Student: The target is the BON domain-containing protein from Chitinophaga sedimenti: MPQDIKKKIMAAFHRSATIDAKKVQVEIKGNKVVLTGVVRSLLESDDAREAALLAPGVDSVENRLVVEEDELVY

The starting antibody Fv is: VH: EVQLVQSGAEVKKPGESLKISCRGSGYTFTDYYIGWVRQMPGKGLEWMGIIDPEDSFTRYSPSFQGQVTISADKSINTAYLQWSSLKASDTAMYYCARDEFDYELVTDFLDYWGQGTLVTVSS VL: DIQMTQSPSSLSASVGDRVTITCRASQSIYDNLNWYQQKPGKTPKLLIYAASSLQSGVPSRFSGSGSGTDFTLTISSLQPEDFATYYCQQGYFLPGLSFGQGTKVEIK

Here is the predicted structure of the unmutated complex.
């Protein structure tokens, strides 16, 4: 169920110490998840991808998250 | 009808342990977090932390981390707040509340509240 | 931690008055702001969630507005049963779903 998958992913983001669930949009296309939005770090981006991939019923994640320019400084 | 029923008032001495309870009914207990809120006499509301009864995931306010233990027994639809050694400053009303996480709005709110448990700790 | 600051701390008003209470967050919480009512000696009650969404069973004279850091609770025509303390709460950042310090609304 697409709504059940999205609910589980959003709950996983909400519980994470590093993911701002408000900034990450989740689209379900069958068993594929597409993540969009702007995050604060590469760590947050990778954590979001992993959390989505671990959700029941997810076969693949297309990670389209963008890291804020400020995080990219040395 | 959603209800949260808390255990009765407690009168304790400093150094004693205490475990108070919050039993939910009228809804699927494991579908919602349970939050705990302290209100010291004459003071405002302070968020203490939450538990997901499904898997016992807990999160504490930094002010309460290490000061209390939040737990749940989903087989009897009950959440708990526990002290190993009470202090006089723990004297307060303690509320449990159902925490709705709306995944579309991406927000938490406390939609149903228990009646409160008054804890009095005096030396 | 996100600090929530309410203003005023207390106010006196008459039945029928329009009452406005403000809440300011120390950083943006988007629209993730809740309002609660607590009458003397009673359990708190949710009025508004997500800045402006009215909880079921709450009278339409209550409304909420704002986003980012500045939020407002409005009671369009104060009723005798509305004399209470009102609390805002941020619903955005789980490790500290902190409350404002409260605003007491009293009879003038």
């Amino acid at each position: 169920m697409p709504q059940d998958i999205k609910k589980k992913i959003m709950a996983a983001f909400h519980r994470s110490a590093t993911i701002d669930a408000k900034k990450v949009q989740v689209e379900i296309k069958g068993n594929k998840v597409v993540l969009t939005g702007v995050v604060r770090s590469l760590l947050e981006s990778d954590d979001a991808r992993e959390a989505a991939l671990l959700a029941p019923g997810v076969d693949s994640v297309e990670n389209r998250l963008v890291v804020e320019e400020d995080e990219l400084v040395y | 009808e959603v209800q949260l029923v808390q255990s009765g008032a407690e009168v304790k001495k400093p150094g004693e342990s205490l475990k108070i309870s919050c039993r939910g009914s009228g809804y699927t207990f494991t579908d919602y977090y349970i939050g705990w809120v302290r209100q010291m006499p004459g003071k405002g509301l302070e968020w203490m932390g939450i538990i997901d009864p499904e898997d016992s995931f807990t999160r504490y306010s930094p002010s309460f981390q290490g000061q209390v233990t939040i737990s749940a027994d989903k087989s009897i639809n009950t959440a708990y707040l526990q002290w190993s050694s009470l202090k006089a400053s723990d004297t307060a009303m303690y509320y449990c509340a159902r925490d709705e996480f709306d995944y579309e709005l991406v927000t938490d709110f406390l939609d149903y509240w228990g009646q409160g448990t008054l804890v009095t700790v005096s030396s | 931690d996100i600090q929530m600051t309410q203003s005023p701390s207390s106010l006196s008003a008459s039945v029928g008055d329009r009452v406005t209470i403000t809440c300011r967050a120390s950083q943006s919480i988007y629209d993730n702001l809740n309002w609660y009512q607590q009458k003397p000696g009673k359990t708190p009650k949710l009025l508004i969630y997500a800045a402006s969404s009215l909880q079921s069973g709450v009278p339409s004279r209550f409304s909420g507005s704002g986003s980012g850091t500045d939020f407002t609770l409005t009671i369009s025509s104060l009723q005798p049963e509305d004399f209470a303390t009102y609390y805002c709460q941020q619903g955005y950042f789980l490790p500290g779903l902190s409350f404002g310090q409260g605003t007491k609304v009293e009879i003038k």

Tutor: All structures and changes in binding here are computed predictions, unconfirmed by measurement.

Student: Numbering each chain sequentially, with binder residues marked VH or VL and target residues unmarked, assess whether tyrosine in place of VL Pro95 damages binding.

Tutor: It doesn't; predicted binding is about the same. The proline has no steady contact, and the tyrosine only grazes Arg40. Around His14, VH Tyr33 gains a hydrogen bond and packing, and VL Phe93 moves in as VL Leu94 loses touch. The starting design remains the incumbent.

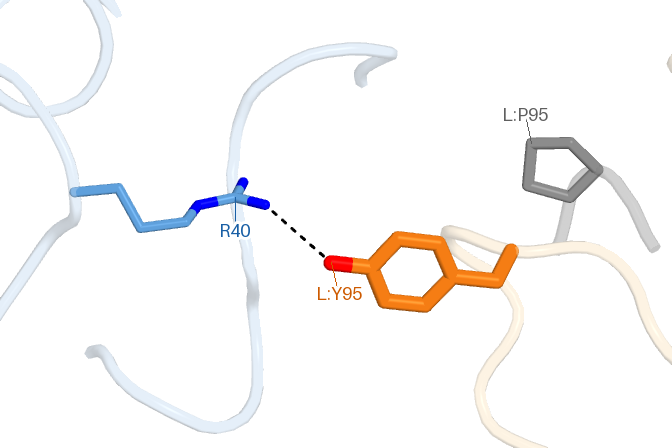
Tyrosine in place of VL Pro95 near Arg40, with the old side chain gray, the new one orange and the target blue. Here and below, any dashes link polar atoms that lie close in one sampled model; the text follows the consensus of the predictions, so the two can differ.

Student: Verdict on leucine in place of VH Phe101, lysine in place of VH Tyr103 and arginine in place of VH Val106, together?

Tutor: Strongly detrimental, by prediction. In the incumbent, these CDR-H3 residues cover the target's helices: VH Phe101 lies against Met10, Ala11 and His14; VH Tyr103 against Lys6, Lys7 and Met10, with a hydrogen bond to Gln3; and VH Val106 against Ala21 and Lys22. The mutant cannot be placed reliably. Positive charges beside target lysines may be unwelcome, but no single mutation can be blamed.

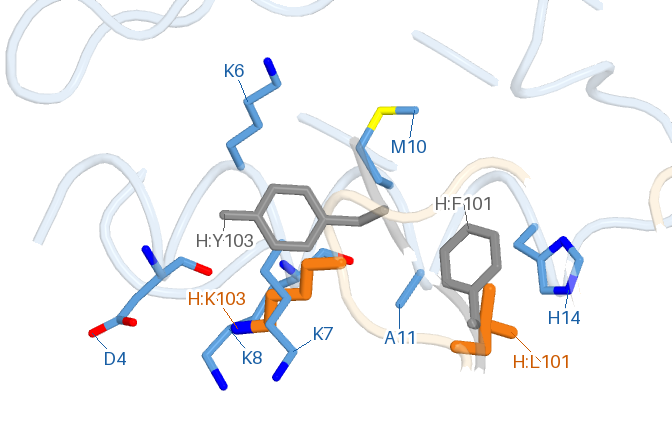
Lysine in place of VH Tyr103 and leucine in place of VH Phe101, near Lys6, Lys7, Met10 and His14.

Student: Does putting tyrosines in place of VH Asp52, VL Leu94 and VL Pro95 tend to improve or spoil binding?

Tutor: It tends to improve predicted binding, and this mutant becomes the incumbent. In CDR-L3, VL Tyr94 lies against Ile19, Asp20 and Arg40, where the leucine touched His14, and both new VL tyrosines hydrogen-bond to Arg40. In CDR-H2, VH Tyr52 trades a salt bridge with Arg15 for packing against it. VH Tyr33 engages His14 and Arg15, while VH Arg59 loses its bond to the Arg15 backbone. Wider coverage of the target's loops may help, though the credit belongs to the combination.

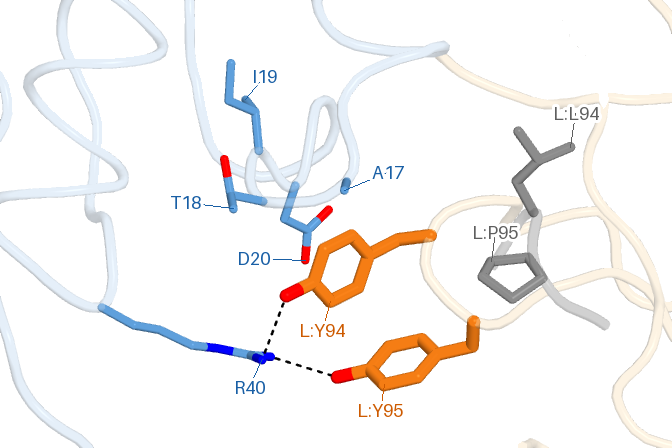
Tyrosines in place of VL Leu94 and VL Pro95, near Ile19, Asp20 and Arg40.

Student: State whether serine in place of VH Asp55 is favourable or unfavourable.

Tutor: Very unfavourable in the model. The aspartate forms a salt bridge with Arg15, whereas serine makes no lasting contact, and VH Val106 also slips off Met10. With VH Asp52 already replaced, Arg15 probably depends on this acid to balance its charge.

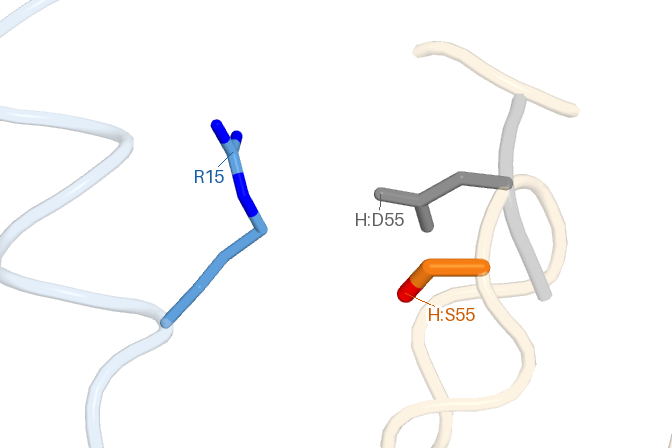
Serine in place of VH Asp55, near Arg15.

Student: Assess whether glutamate in place of VL Tyr94 damages binding.

Tutor: It does; predicted binding suffers. Glutamate forms a salt bridge with Arg40, but gives up the ring's packing on Ile19 and Arg40 and brings negative charge close to Asp20. VL Tyr95 loses its bond to Arg40 too. A neutral ring seems better suited to a patch carrying both charges.

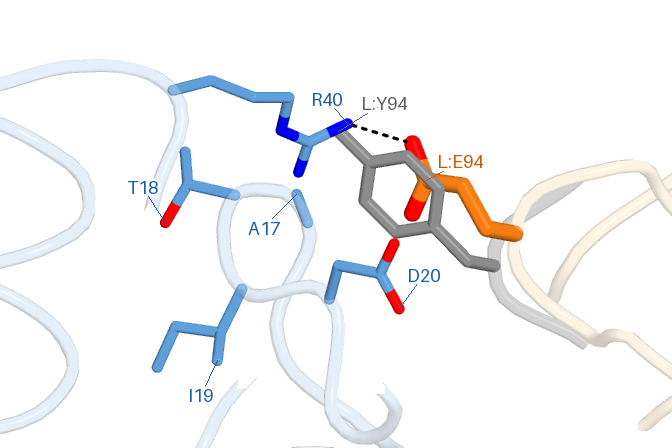
Glutamate in place of VL Tyr94, near Ile19, Asp20 and Arg40.

Student: Verdict on phenylalanine in place of VH Tyr33?

Tutor: Detrimental, as computed. This CDR-H1 ring still rests on His14 and Arg15, but without the hydroxyl its hydrogen bond to His14 disappears. That bond appears to add something packing alone cannot supply.

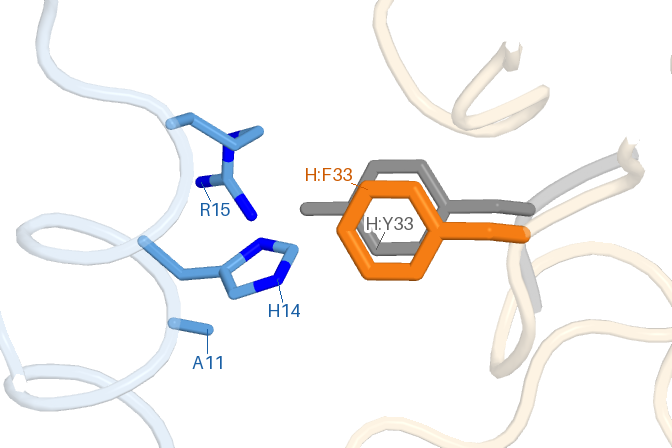
Phenylalanine in place of VH Tyr33, near His14 and Arg15.

Student: Does tryptophan in place of VH Tyr103 tend to improve or spoil binding?

Tutor: It seems to do neither in the predictions, so the incumbent stays. Tryptophan loses the hydrogen bond and packing with Gln3 but still covers Lys6, Lys7 and Met10. What probably counts is a broad ring against methionine and the hydrocarbon stems of the lysines.

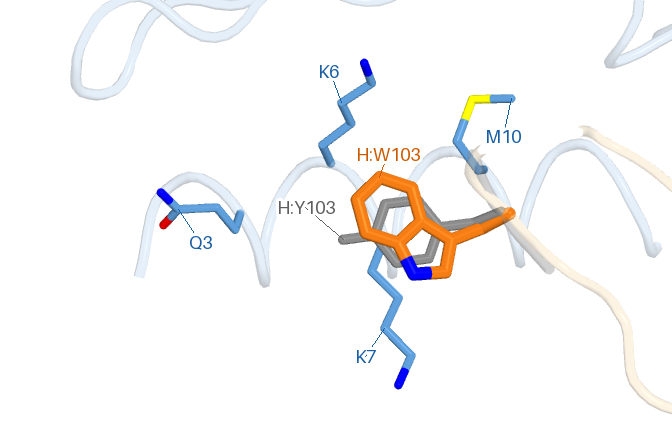
Tryptophan in place of VH Tyr103, near Gln3, Lys6, Lys7 and Met10.

Student: State whether phenylalanine in place of VL Tyr92 is favourable or unfavourable.

Tutor: Predicted to be very unfavourable. The tyrosine hydrogen-bonds to Asp20 and lies against both Asp20 and Lys22. The mutant has no dependable pose, so its contacts are unknown. Since only a hydroxyl is removed, the bond to Asp20 is likely an important anchor.

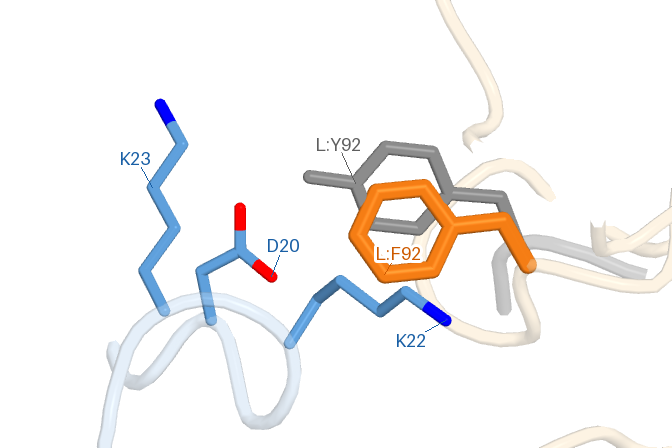
Phenylalanine in place of VL Tyr92, near Asp20, Lys22 and Lys23.

Student: Assess whether threonine in place of VH Tyr33, tyrosine in place of VH Phe101 and lysine in place of VL Tyr95 together damage binding.

Tutor: They do; modelled binding suffers badly. Threonine loses hold of His14 and Arg15, and lysine loses the bond to Arg40, whose charge it shares. VH Tyr101 stays on His14 but swaps packing on Met10 for a hydrogen bond to its backbone. The VH Asp55 salt bridge and the VH Val106 contact with Met10 also vanish. These losses plausibly outweigh the new bond, though each mutation's share is unknown.

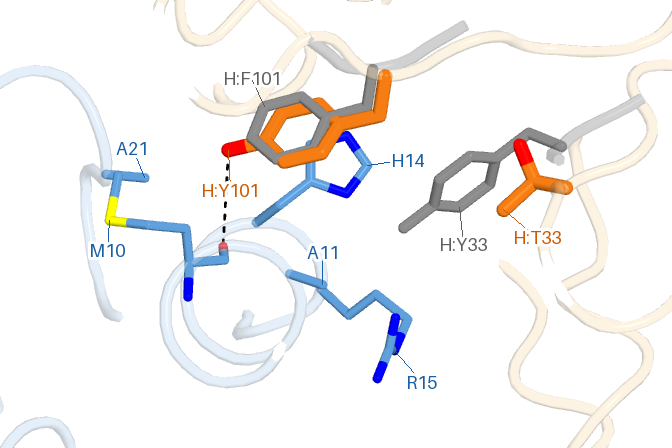
Tyrosine in place of VH Phe101 and threonine in place of VH Tyr33, near Met10, His14 and Arg15.

Student: Verdict on phenylalanine in place of VH Tyr33, tryptophan in place of VL Tyr92 and leucine in place of VL Tyr94?

Tutor: Heavily detrimental in the predictions, with no trustworthy pose. The mutant removes the hydroxyls that bond to His14, Asp20 and Arg40, along with the ring covering Ile19. The VH mutation is already a predicted loss alone, but the effects of the VL mutations cannot be separated.

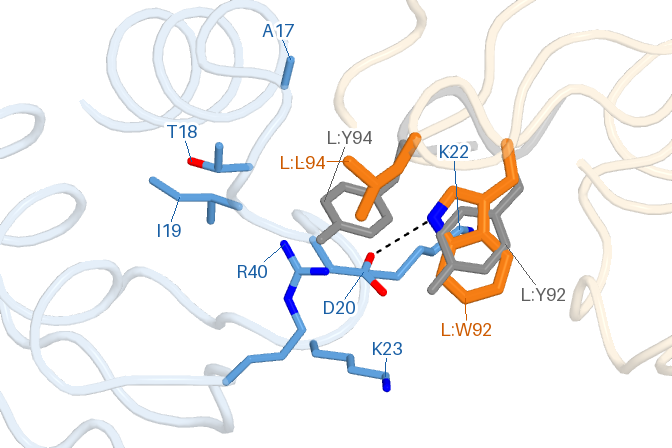
Leucine in place of VL Tyr94 and tryptophan in place of VL Tyr92, near Ile19, Asp20, Lys22 and Arg40.

Student: Does arginine in place of VL Tyr92 tend to improve or spoil binding?

Tutor: It tends to spoil predicted binding, though less than phenylalanine does. Arginine forms a salt bridge with Asp20 but loses the packing there and on Lys22. VL Tyr94 picks up Thr18, while VH Tyr33 and VH Tyr52 stop packing on Arg15 and VH Phe101 leaves Met10. This position seems to need both a polar partner for Asp20 and tyrosine's shape.

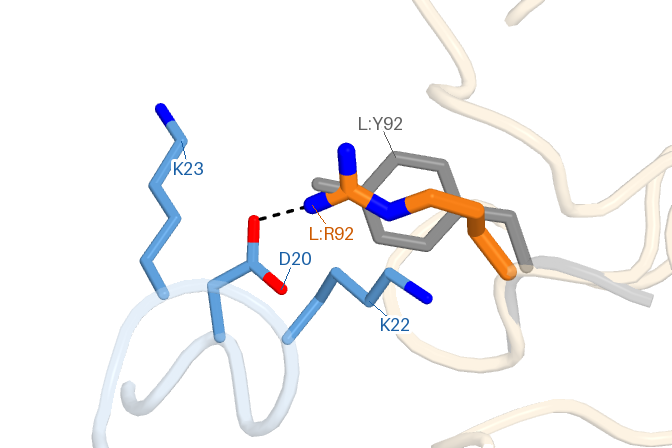
Arginine in place of VL Tyr92, near Asp20, Lys22 and Lys23.

Student: State whether asparagine in place of VH Asp99 is favourable or unfavourable.

Tutor: Favourable, by prediction, and it is carried forward in the new incumbent. Neither side chain steadily touches the target, so contacts do not explain the gain. Removing a charge at the base of CDR-H3 might settle the loop, but that is conjecture.

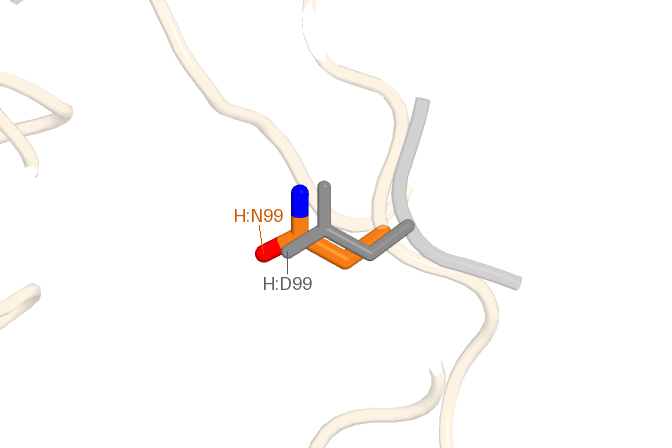
Asparagine in place of VH Asp99, with no target residue close enough to show.

Student: Assess whether tryptophan in place of VH Tyr52, asparagine in place of VH Asp108 and glutamine in place of VL Phe93 together damage binding.

Tutor: They do; predicted binding falls sharply, and the pose is uncertain. In the incumbent, VH Tyr52 rests on Arg15, while VH Asp108 and VL Phe93 flank His14, the aspartate hydrogen-bonding to it. Disturbing the partners of both neighbouring residues may be too much, but no culprit is isolated.

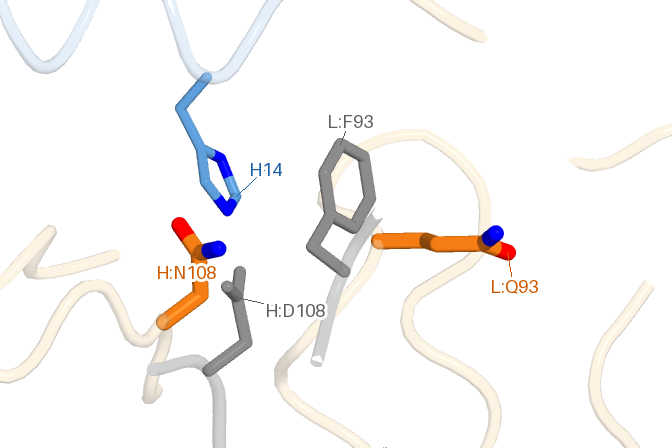
Glutamine in place of VL Phe93 and asparagine in place of VH Asp108, near His14.

Student: Verdict on leucine in place of VH Phe57, glycine in place of VH Val106 and aspartate in place of VL Tyr95?

Tutor: Severely detrimental, as modelled, with no convincing placement. The original residues supply a ring against Arg15, a hydrophobic contact with Met10, Ala21 and Lys22, and a hydrogen bond to Arg40. All the replacements are smaller, so the combination may leave gaps across the interface.

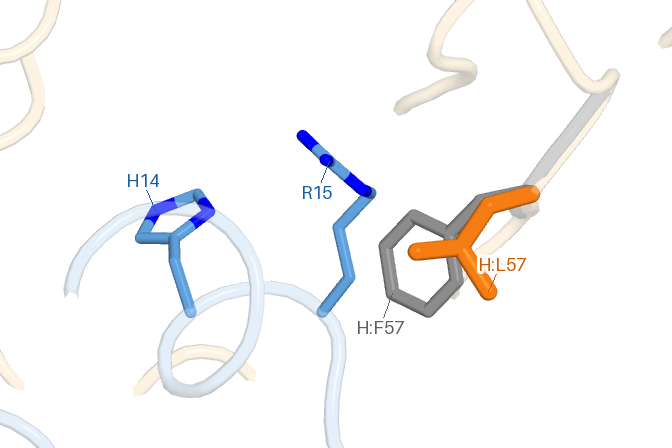
Leucine in place of VH Phe57, near His14 and Arg15.

Student: Does glycine in place of VL Phe93 tend to improve or spoil binding?

Tutor: It is expected to spoil it. Glycine has no side chain to replace the ring against His14, and VH Tyr33 loses a hydrogen bond it makes to Arg15 in the incumbent. Both lost packing and a more flexible CDR-L3 could contribute.

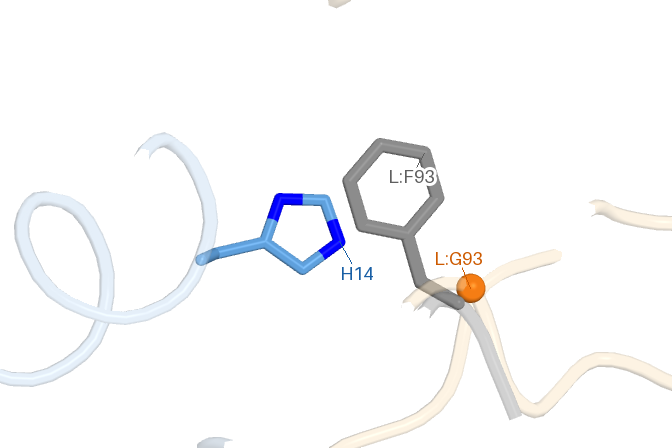
Glycine in place of VL Phe93, near His14.

Student: State whether aspartate in place of VH Tyr33 is favourable or unfavourable.

Tutor: Markedly unfavourable in the predictions. Aspartate gains a salt bridge with Arg15, but the tyrosine's hydrogen bonds and packing with His14 and Arg15 go. VH Asp55 loses its own salt bridge, VH Val106 leaves Met10, and VL Tyr94 stops packing on Arg40. The new acid seems merely to displace the old one as Arg15's partner, at the cost of a well-placed ring.

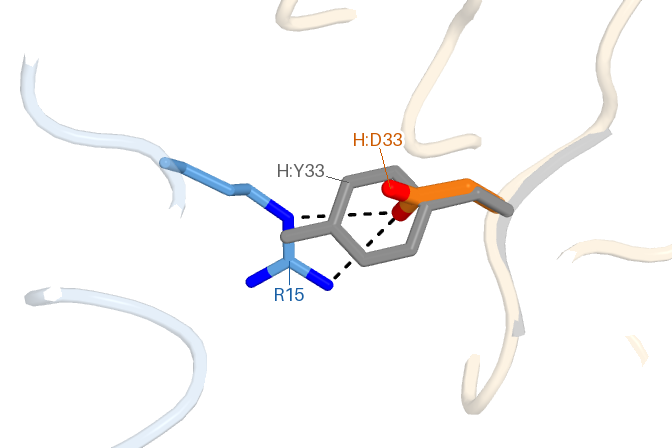
Aspartate in place of VH Tyr33, near Arg15.

Student: Assess whether phenylalanine in place of VH Tyr52 damages binding.

Tutor: It doesn't; predicted binding is stable, and the incumbent stays. Either ring lies against Arg15, so the hydroxyl looks dispensable here, unlike those of VH Tyr33 and VL Tyr92, which bond to the target.

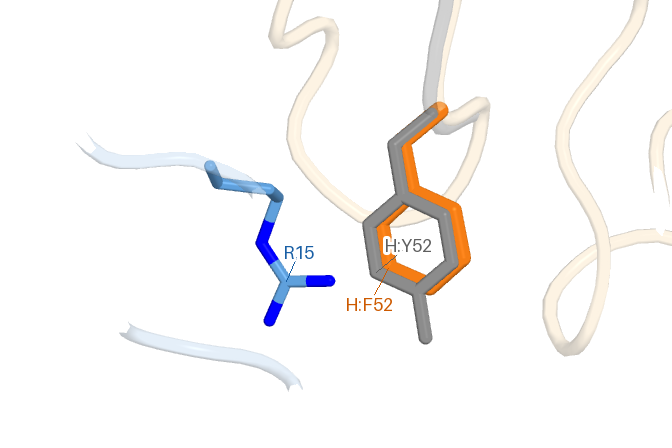
Phenylalanine in place of VH Tyr52, near Arg15.

Student: Which design is best overall?

Tutor: The incumbent carrying VH Tyr52, VH Asn99, VL Tyr94 and VL Tyr95. It is predicted to bind far better than the start, with moderate confidence in the modelled interface. Its sequence is: VH: EVQLVQSGAEVKKPGESLKISCRGSGYTFTDYYIGWVRQMPGKGLEWMGIIYPEDSFTRYSPSFQGQVTISADKSINTAYLQWSSLKASDTAMYYCARNEFDYELVTDFLDYWGQGTLVTVSS VL: DIQMTQSPSSLSASVGDRVTITCRASQSIYDNLNWYQQKPGKTPKLLIYAASSLQSGVPSRFSGSGSGTDFTLTISSLQPEDFATYYCQQGYFYYGLSFGQGTKVEIK

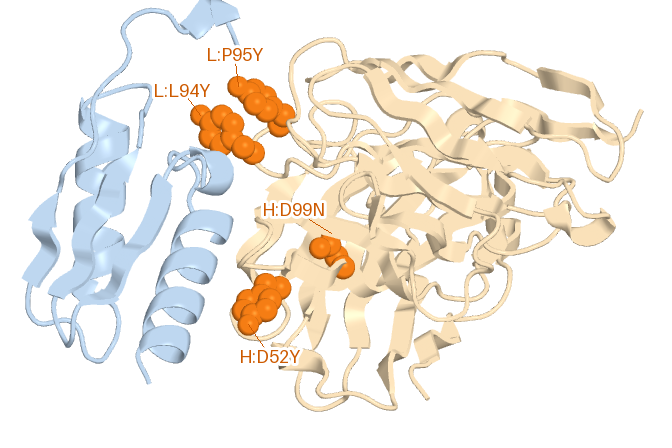
The whole final complex, with the target pale blue, the binder pale orange and the side chains that differ from the start as orange spheres.

Student: What does this target want from a binder?

Tutor: The predictions favour aromatic rings around His14 and Arg15, backed by well-placed polar groups. That means tyrosine at VH 33, an acid at VH 55, phenylalanine at VL 93, and either tyrosine or phenylalanine at VH 52. On the target's loops, they favour tyrosine at VL 92 for Asp20 and at VL 94 for Ile19, Asp20 and Arg40. Tyrosine or tryptophan at VH 103 suits Lys6, Lys7 and Met10, and asparagine is preferred to aspartate at VH 99.

Other contacts are modelled but less directly tested. VH Phe57 meets Arg15, VH Phe101 and VH Asp108 meet His14, VH Val106 covers Met10 and Ala21, and VL Tyr95 bonds to Arg40. VL Tyr30, VL Asp31, VL Asn32 and the VH Leu105 backbone surround Lys22.

The predictions argue against removing the hydroxyls that bond to His14 and Asp20, stripping away side chains around His14 and Arg15, or trading the rings at VH 33, VL 92 and VL 94 for charges, even when a salt bridge results.